Designing an antibody Fv against a Sphingobacterium cytochrome c

The starting design is an antibody Fv whose VH and VL loops sit across a short helix and the following loop of cytochrome c from Sphingobacterium. All structures and binding effects described here are predicted by computation, and none has been measured in a laboratory.

Target sequence: MQYATNGQKIYVKHCQNCHGANGEGLGKLYPPLTDANFLNENRSKLACIVKNGMSGEIKVNNTLFNQQMPGVPELSSVDIAYVLTYVTTYFGDSKTHFKKEEIEDFLKNCK

Starting design: VH: QVQLVQSGAEVKKPGSSVKVSCKASGGTFSFGPVSWVRQAPGQGLEWMGWILPPHRKTNYAQKFQGRVIITADESSNTAYMELNSLKSEDTAVYYCAKIRRPNKPSETTSNGPGFAIWGQGTMVTVSS VL: DIVLTQTPLSLPVSLGDQASISCRSSQSYIDYNGGNTLHWYLQKPGQSPKLLIYKATNRASGVPDRFSGSGSGTDFTLKISRVEAEDLGVYFCSQIDGDLITTFGAGTKLELK

The two are predicted to dock like this:
């Protein structure tokens, strides 16, 4: 296991306090990041969620979550690519990286 | 391993307020909620509420709504519980407690919601 | 709100006895990972509570193997196979819901006959 990646450093700084070191979440307050189906089905929305946050009801691991998540607007597209690659490969089942240009495209469509 | 050290015993008059501190040492404060639990003499444990320090979100037991304020200062690794409008039945030992969560990937130590870490307790006596 | 009912409230024993303490929950709650949220604590005289068993069956670090937890759904049991003097005190069960609201049982005092 790699303990020091750019994505991991960003995750520890901005995400881990809520989602846990293993992406396990916390009760019904913070959803887990280990639902590979959720991550894959929402791949095009993840960048906006990281940048802008989210509110409203979502279903993760067959559990409803309705807690507001703050965004991290200071993250660059490169940083978002790093952290989403870390989350989707280490907690999910993805075998590919996010590219900076892909993140830039996703962020144009936030709503 | 994280240890929780609480402020010292207090004697208070009815109608006043008390603020108990809970400082984390030997580890990270920010991973998971800080909860407050009290125990009147000879009685059981009573959950009062929690705070999630990164967002300062709180949840209070209905019995204490309007009287309890739980806060946190992440820079000093310290949480606080303030109880207002004290009555004699508020005489109790007040504990802070934490769920232990992993702080590194693949850590195999407990990560359940059980209170694995307790402060030493703070006796608050409310008397005339 | 969850209500936890412990029985018995007082359990007199001799050293070396087997002890059994029951905790019944008013409702079953399993977290999204399938984990039980029922925990057991021991509070010795003059001390803070200490976690003994988490998620119904798992011994916390440093807890001797004479302690075991069992049960599922709404009925849970803590057993001590051979009571030792350091085991005396008050045992509490607890349950934590998805909003992290904690409920404690009233306690069971394990004491010498």
């Amino acid at each position: 296991m790699q303990y020091a990646t750019n994505g991991q450093k960003i995750y520890v700084k901005h995400c881990q306090n809520c989602h846990g070191a293993n992406g396990e979440g916390l009760g019904k307050l913070y959803p887990p990041l280990t639902d590979a189906n959720f991550l894959n089905e929402n791949r095009s929305k993840l960048a906006c969620i990281v940048k802008n946050g989210m509110s409203g009801e979502i279903k993760v691991n067959n559990t409803l979550f309705n807690q507001q998540m703050p965004g991290v607007p200071e993250l660059s597209s490169v940083d978002i690519a790093y952290v989403l690659t870390y989350v989707t490969t280490y907690f999910g089942d993805s075998k590919t990286h996010f590219k900076k240009e892909e993140i830039e495209d996703f962020l144009k469509n936030c709503k | 391993q994280v240890q929780l050290v609480q402020s010292g015993a207090e004697v208070k008059k009815p109608g006043s307020s008390v603020k108990v501190s809970c400082k984390a040492s030997g580890g990270t404060f920010s991973f998971g909620p800080v909860s407050w639990v009290r125990q009147a003499p000879g009685q059981g444990l009573e959950w009062m509420g929690w705070i999630l320090p990164p967002h300062r979100k709180t949840n209070y037991a209905q019995k204490f709504q309007g009287r309890v304020i739980i806060t946190a200062d992440e820079s000093s690794n310290t949480a606080y519980m303030e109880l207002n409008s004290l009555k004699s039945e508020d005489t109790a030992v007040y504990y802070c407690a934490k769920i232990r969560r992993p702080n590194k990937p693949s850590e195999t130590t407990s990560n359940g919601p059980g209170f694995a870490i307790w402060g030493q307790g703070t006796m608050v006596t409310v008397s005339s | 709100d969850i209500v936890l009912t412990q029985t018995p409230l007082s359990l007199p024993v001799s050293l070396g006895d087997q002890a059994s303490i029951s905790c019944r929950s008013s409702q079953s709650y399993i977290d999204y990972n399938g984990g039980n949220t029922l925990h057991w604590y021991l509070q010795k005289p003059g001390q803070s509570p200490k976690l003994l068993i988490y998620k119904a069956t798992n011994r916390a670090s440093g807890v001797p193997d004479r302690f075991s937890g069992s049960g599922s759904g709404t009925d849970f049991t803590l057993k001590i196979s051979r009571v030792e003097a350091e085991d005396l005190g008050v045992y509490f069960c607890s349950q934590i819901d998805g909003d992290l609201i904690t409920t404690f049982g009233a306690g069971t005092k394990l004491e010498l006959k």

Binder residues are labelled VH or VL and numbered sequentially along each chain, not by an antibody scheme; residues without a chain label belong to the target. VH Phe31 rests on the helix at Gln16 and Asn17. VH Arg101 hydrogen-bonds to the backbone of Asn17, Cys18 and Gly25 and forms a salt bridge with Glu24. Along the loop, VH Trp50 meets Leu29, VH Leu52 meets Tyr30, and VL Leu100 covers Leu26 and Leu29. Each variant is built on, and compared with, the best design so far, called the reference.

1. What happens with VH p.Pro102Arg/VL p.Asp99Arg, in CDR-H3 and CDR-L3? The variant is predicted to bind more weakly, so the reference stays. Both original residues only graze the target, and neither arginine does more, while VH Phe31 loses its packing against Gln16. The proline may help shape its loop, or the added positive charge may be unwelcome near Lys28.

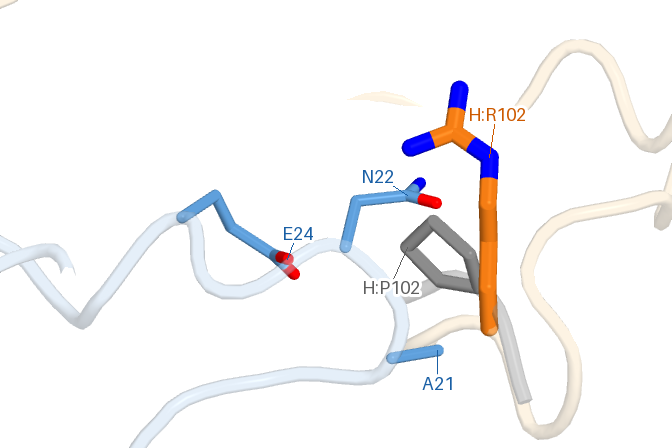
VH p.Pro102Arg beside Ala21, Asn22 and Glu24, with the old side chain gray, the new one orange and target residues blue. In every panel, a dashed line is a polar contact in that particular model; the text follows the consensus of the predictions, so the two can differ.

2. How does the complex respond to VH p.Phe31Tyr/p.Arg101Tyr, in CDR-H1 and CDR-H3? The pair is predicted to destabilize it and is dropped. VH Tyr101 still lies against Leu26, but the arginine's backbone bonds and salt bridge are gone, and VH Tyr31 packs only against Asn17. The arginine is the likelier loss, since a phenol has neither its charge nor its fan of hydrogen-bond donors.

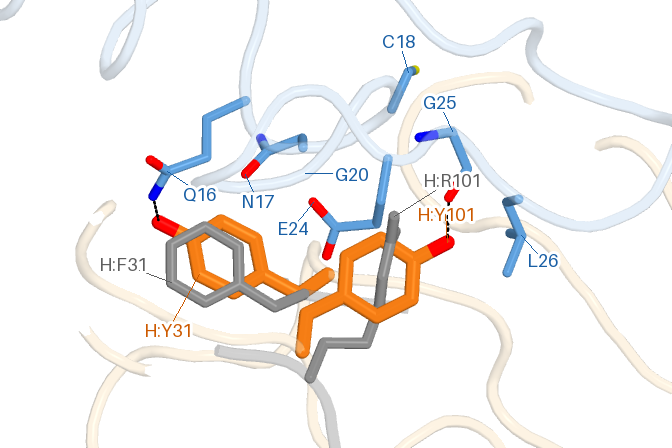
VH p.Phe31Tyr/p.Arg101Tyr with Gln16, Asn17, Cys18, Glu24, Gly25 and Leu26.

3. And VH p.Phe31Tyr/VL p.Gly98Leu? Predicted binding is about the same, and the reference stands. VH Tyr31 keeps the helix contacts, reaches Gly20 and hydrogen-bonds to the Ala21 backbone. In CDR-L3, VL Leu98 retains the glycine's backbone bond to Lys28 and adds packing against Gly27 and Lys28. VH Lys57 also bonds to Gln67, and VL Asp99 pairs with Lys28. These contacts do not explain the lack of gain.

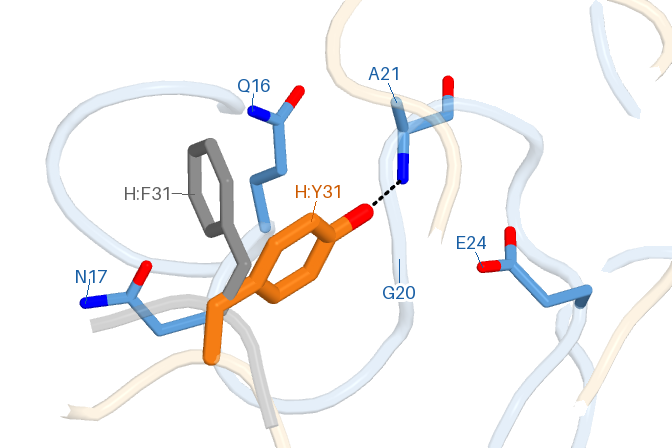
VH p.Phe31Tyr near Gln16, Asn17, Gly20 and Ala21.

4. What does VL p.Leu100Phe do in CDR-L3? It leaves predicted stability essentially unchanged and is not kept. The ring covers Leu26 and Leu29 as the leucine does, while VH Pro33 and VH Leu52 come against Leu29. Either hydrophobic side chain appears to suit this nonpolar patch.

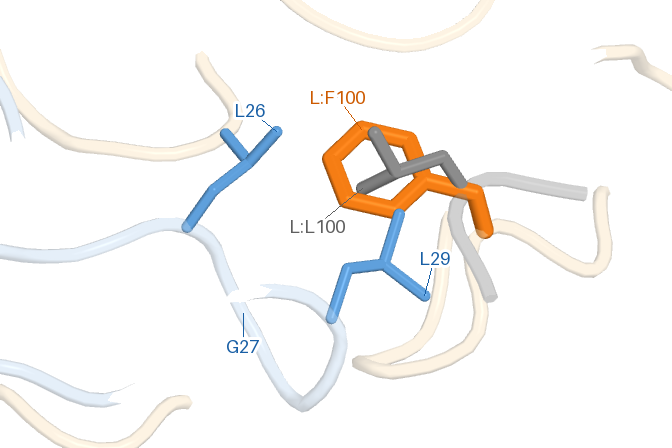
VL p.Leu100Phe beside Leu26, Gly27 and Leu29.

5. What about VH p.Phe31Tyr alone? This variant is predicted to bind more tightly and becomes the reference. The ring still rests on Gln16 and Asn17, now with Gly20 and the bond to the Ala21 backbone added. Elsewhere, VH Lys57 bonds to Gln67 and VH Pro102 settles against Glu24. A hydroxyl plausibly helps by finding a polar partner without sacrificing aromatic packing. In hindsight, VH Tyr101 probably accounts for the decline in variant 2, and VL Leu98 seems to cancel the benefit in variant 3.

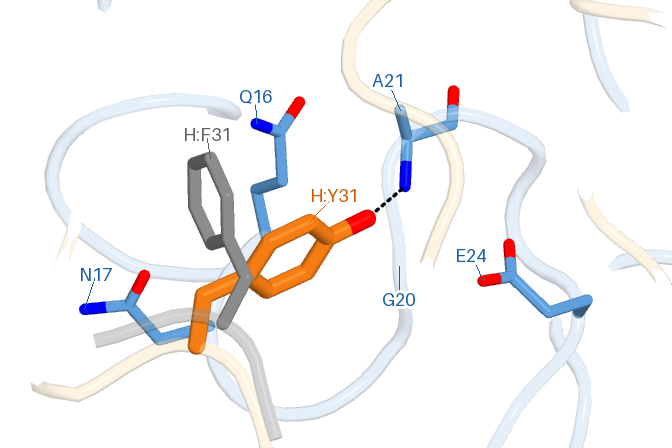
VH p.Phe31Tyr with Gln16, Asn17, Gly20, Ala21 and Glu24.

6. Where does VH p.Glu107Tyr/VL p.Tyr32His lead? The model predicts no clear change in binding, and neither replacement is retained. VH position 107 goes from brushing Asn22 to having no lasting contact. In CDR-L1, VL His32 preserves the tyrosine's Glu24 backbone bond and Pro32 packing, adds a backbone bond to Gly27, and packs against Gly27 and Thr63. The smaller polar ring fits, without evident advantage in this pairing.

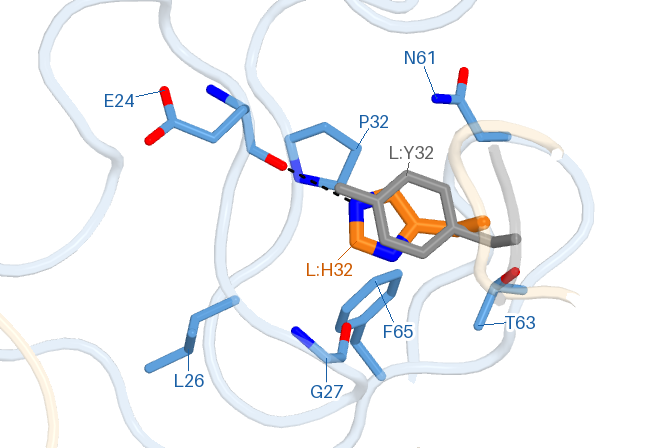
VL p.Tyr32His among Glu24, Gly27, Pro32 and Thr63.

7. What follows from VH p.Asn103Glu/p.Pro113Tyr, both in CDR-H3? Together they are predicted to stabilize the complex, and both enter the reference. VH Glu103 only skims Gln16 and Ala21, like the asparagine in the preceding reference. VH Pro113 has no steady contact, whereas the tyrosine lies on Leu26 and Gly27 and hydrogen-bonds to the Gly27 backbone. Glycine leaves its backbone accessible to a flat ring, making the tyrosine the likelier contributor, although neither replacement is tested alone.

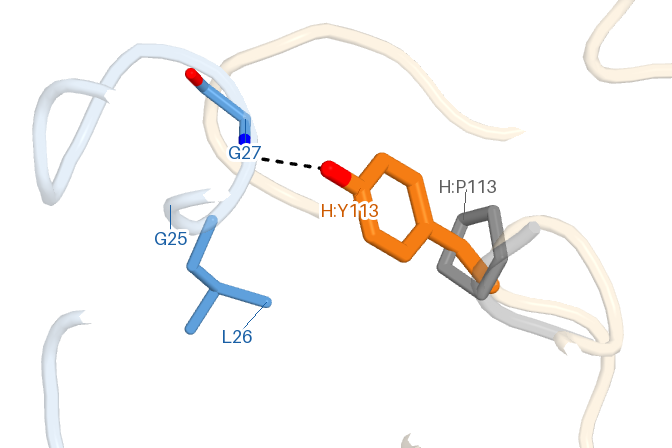
VH p.Pro113Tyr beside Gly25, Leu26 and Gly27.

8. How does VH p.Leu52Met/VL p.Tyr29Ala fare? It is predicted to bind about as tightly as the reference, which remains. In CDR-H2, the methionine packs against Leu26 where the leucine meets Tyr30, apparently trading one hydrophobic contact for another. The CDR-L1 alanine gives up a faint touch on Lys28, and VH His55 leaves Pro70, with little net effect.

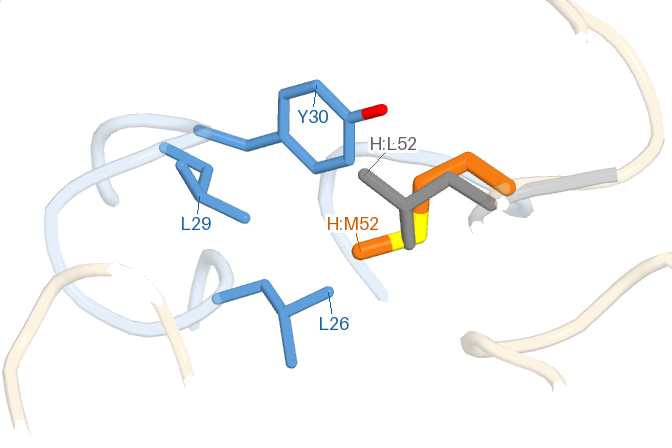
VH p.Leu52Met with Leu26, Leu29 and Tyr30.

9. What comes of VH p.Ile99Ser/p.Lys104Tyr in CDR-H3? Much weaker binding is predicted, and the pair is discarded. The direct changes are small: VH position 99 loses a light touch on Leu26, and VH position 104 still grazes Ala21 but no longer Asn22. Yet VH Arg101 loses its bonds to the Asn17 and Cys18 backbone, and VH Tyr31 its bond to Ala21. One or both original residues may support the loop shape that positions these anchors.

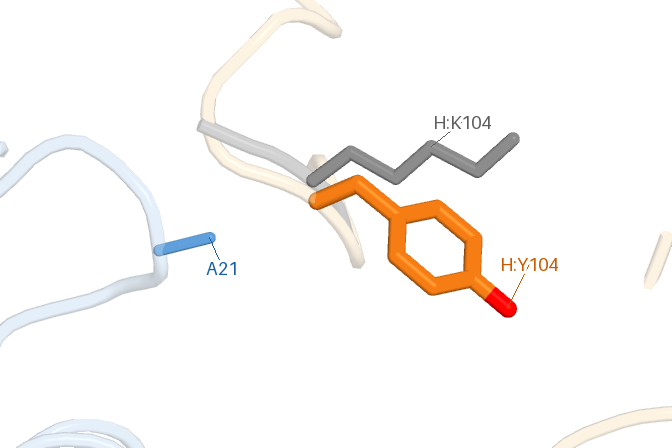
VH p.Lys104Tyr next to Ala21.

10. What does VL p.Tyr32His do by itself? Predicted binding holds level, so the tyrosine stays. In this reference the tyrosine packs only against Thr63; histidine adds packing against Gly27 and Pro32 and backbone bonds to Glu24 and Gly27. As in variant 6, a richer set of contacts brings no gain, perhaps because the new bonds merely replace bonds to water.

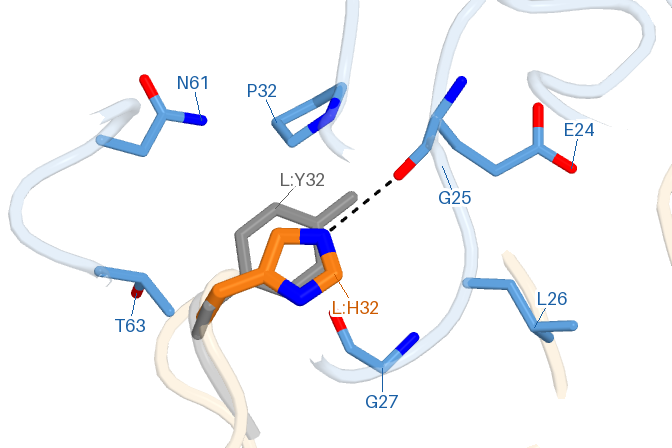
VL p.Tyr32His near Glu24, Gly27, Pro32 and Thr63.

11. What is the effect of VH p.Trp50Tyr/VL p.Leu100Trp? The variant is predicted to bind far more weakly and is set aside. In the reference, both positions pack against Leu29, and VL Leu100 also covers Leu26. The variant has no reliably modelled placement, so its contacts cannot be read. Shrinking one side chain while enlarging the other may spoil their shared fit, but this is conjecture.

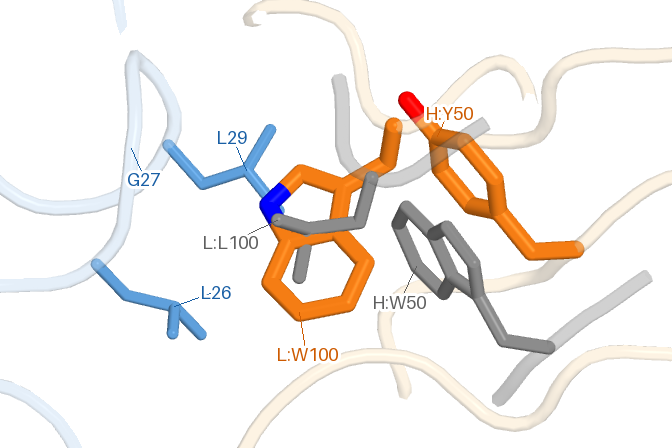
VH p.Trp50Tyr/VL p.Leu100Trp with Leu26, Gly27 and Leu29.

12. And VH p.Tyr31Lys/p.Tyr113Phe? These replacements are predicted to destabilize the complex greatly, and both tyrosines remain. VH Lys31 scarcely reaches Gln16 and Asn17, losing the ring's packing and the Ala21 bond. VH Phe113 still covers Leu26 and Gly27 but has no hydroxyl for the Gly27 backbone. Variant 5 supports the value of VH Tyr31, though the loss here cannot be divided between the sites.

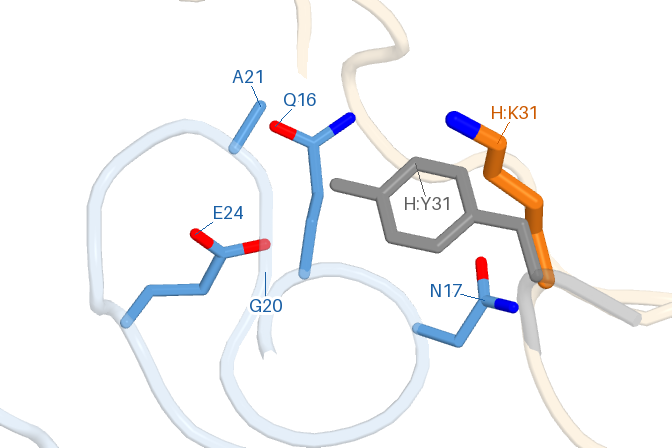
VH p.Tyr31Lys beside Gln16, Asn17, Gly20 and Ala21.

13. What changes with VH p.Thr28Asn/p.Ser106Gly? Tighter binding is predicted, and this becomes the reference. In CDR-H1, the threonine only brushes Asn17, while the asparagine hydrogen-bonds to it, as a longer amide side chain is well suited to do. In CDR-H3, glycine keeps the serine's backbone bond to Asn22, which needs no side chain. The new bond, the glycine's conformational freedom, or both may be responsible.

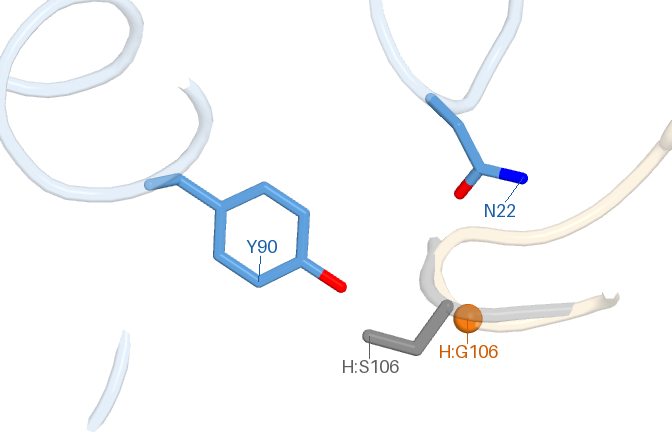
VH p.Ser106Gly near Asn22 and Tyr90.

14. What does VL p.Thr57Ser do in CDR-L2? It is predicted to be roughly neutral and is not carried forward. Neither residue makes lasting contact with the target, so removing a methyl group plausibly matters little.

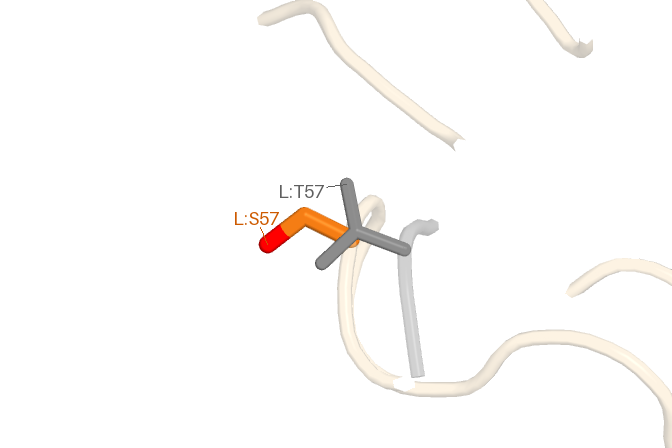
VL p.Thr57Ser, with no target residue close enough to draw.

15. How does VH p.Pro105Gly/VL p.Leu100Asp turn out? The complex is predicted to be much less stable, and the reference stands. VL Asp100 abandons Leu26 and Leu29 for Gly27 and a bond to the Lys28 backbone. VH Gly105 gains a backbone bond to Asn22, which the proline only grazes, but VH Gly106 loses its own, and VH Tyr113 loses Leu26 and its Gly27 bond. New contacts, including VH Lys104 with Tyr86, do not compensate. Putting charge beside the leucine patch is probably costly, and a looser CDR-H3 may contribute.

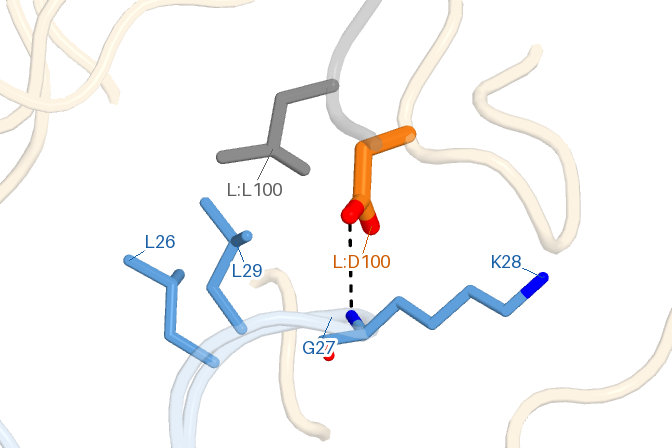
VL p.Leu100Asp with Leu26, Gly27, Lys28 and Leu29.

The best design overall is variant 13, carrying VH p.Thr28Asn/p.Phe31Tyr/p.Asn103Glu/p.Ser106Gly/p.Pro113Tyr with VL unchanged. It is predicted to bind far more tightly than the start, through a confidently modelled interface.

Final design: VH: QVQLVQSGAEVKKPGSSVKVSCKASGGNFSYGPVSWVRQAPGQGLEWMGWILPPHRKTNYAQKFQGRVIITADESSNTAYMELNSLKSEDTAVYYCAKIRRPEKPGETTSNGYGFAIWGQGTMVTVSS VL: DIVLTQTPLSLPVSLGDQASISCRSSQSYIDYNGGNTLHWYLQKPGQSPKLLIYKATNRASGVPDRFSGSGSGTDFTLKISRVEAEDLGVYFCSQIDGDLITTFGAGTKLELK

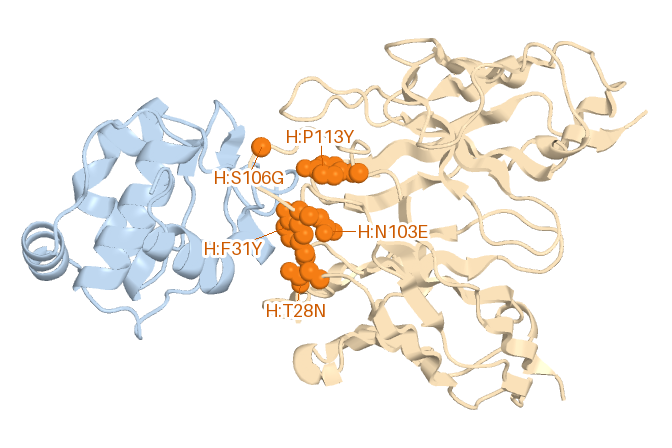
The final complex, with the target pale blue, the binder pale orange and side chains that differ from the start as orange spheres.

What does this target want from a binder? The predictions favor side chains that combine packing with hydrogen bonds to its exposed backbone: VH Arg101 for Asn17, Cys18 and Gly25, with its charge meeting Glu24; VH Tyr31 over the helix and bonded to Ala21; and probably VH Tyr113 at Leu26 and Gly27. An amide at VH position 28 suits Asn17, and glycines suffice for the backbone bonds from VH position 106 to Asn22 and VL position 98 to Lys28. Around Leu26, Leu29 and Tyr30, the predictions favor hydrophobic cover from VH Trp50, VH Leu52 and leucine or phenylalanine at VL position 100.

The cautions come from paired replacements and are less certain individually. The predictions argue against surrendering the arginine or tyrosine anchors, placing charge on the leucine patch, resizing both partners of Leu29 together, and disturbing VH Ile99, Pro102, Lys104 or Pro105, which hardly touch the target at the outset but may hold CDR-H3 in shape.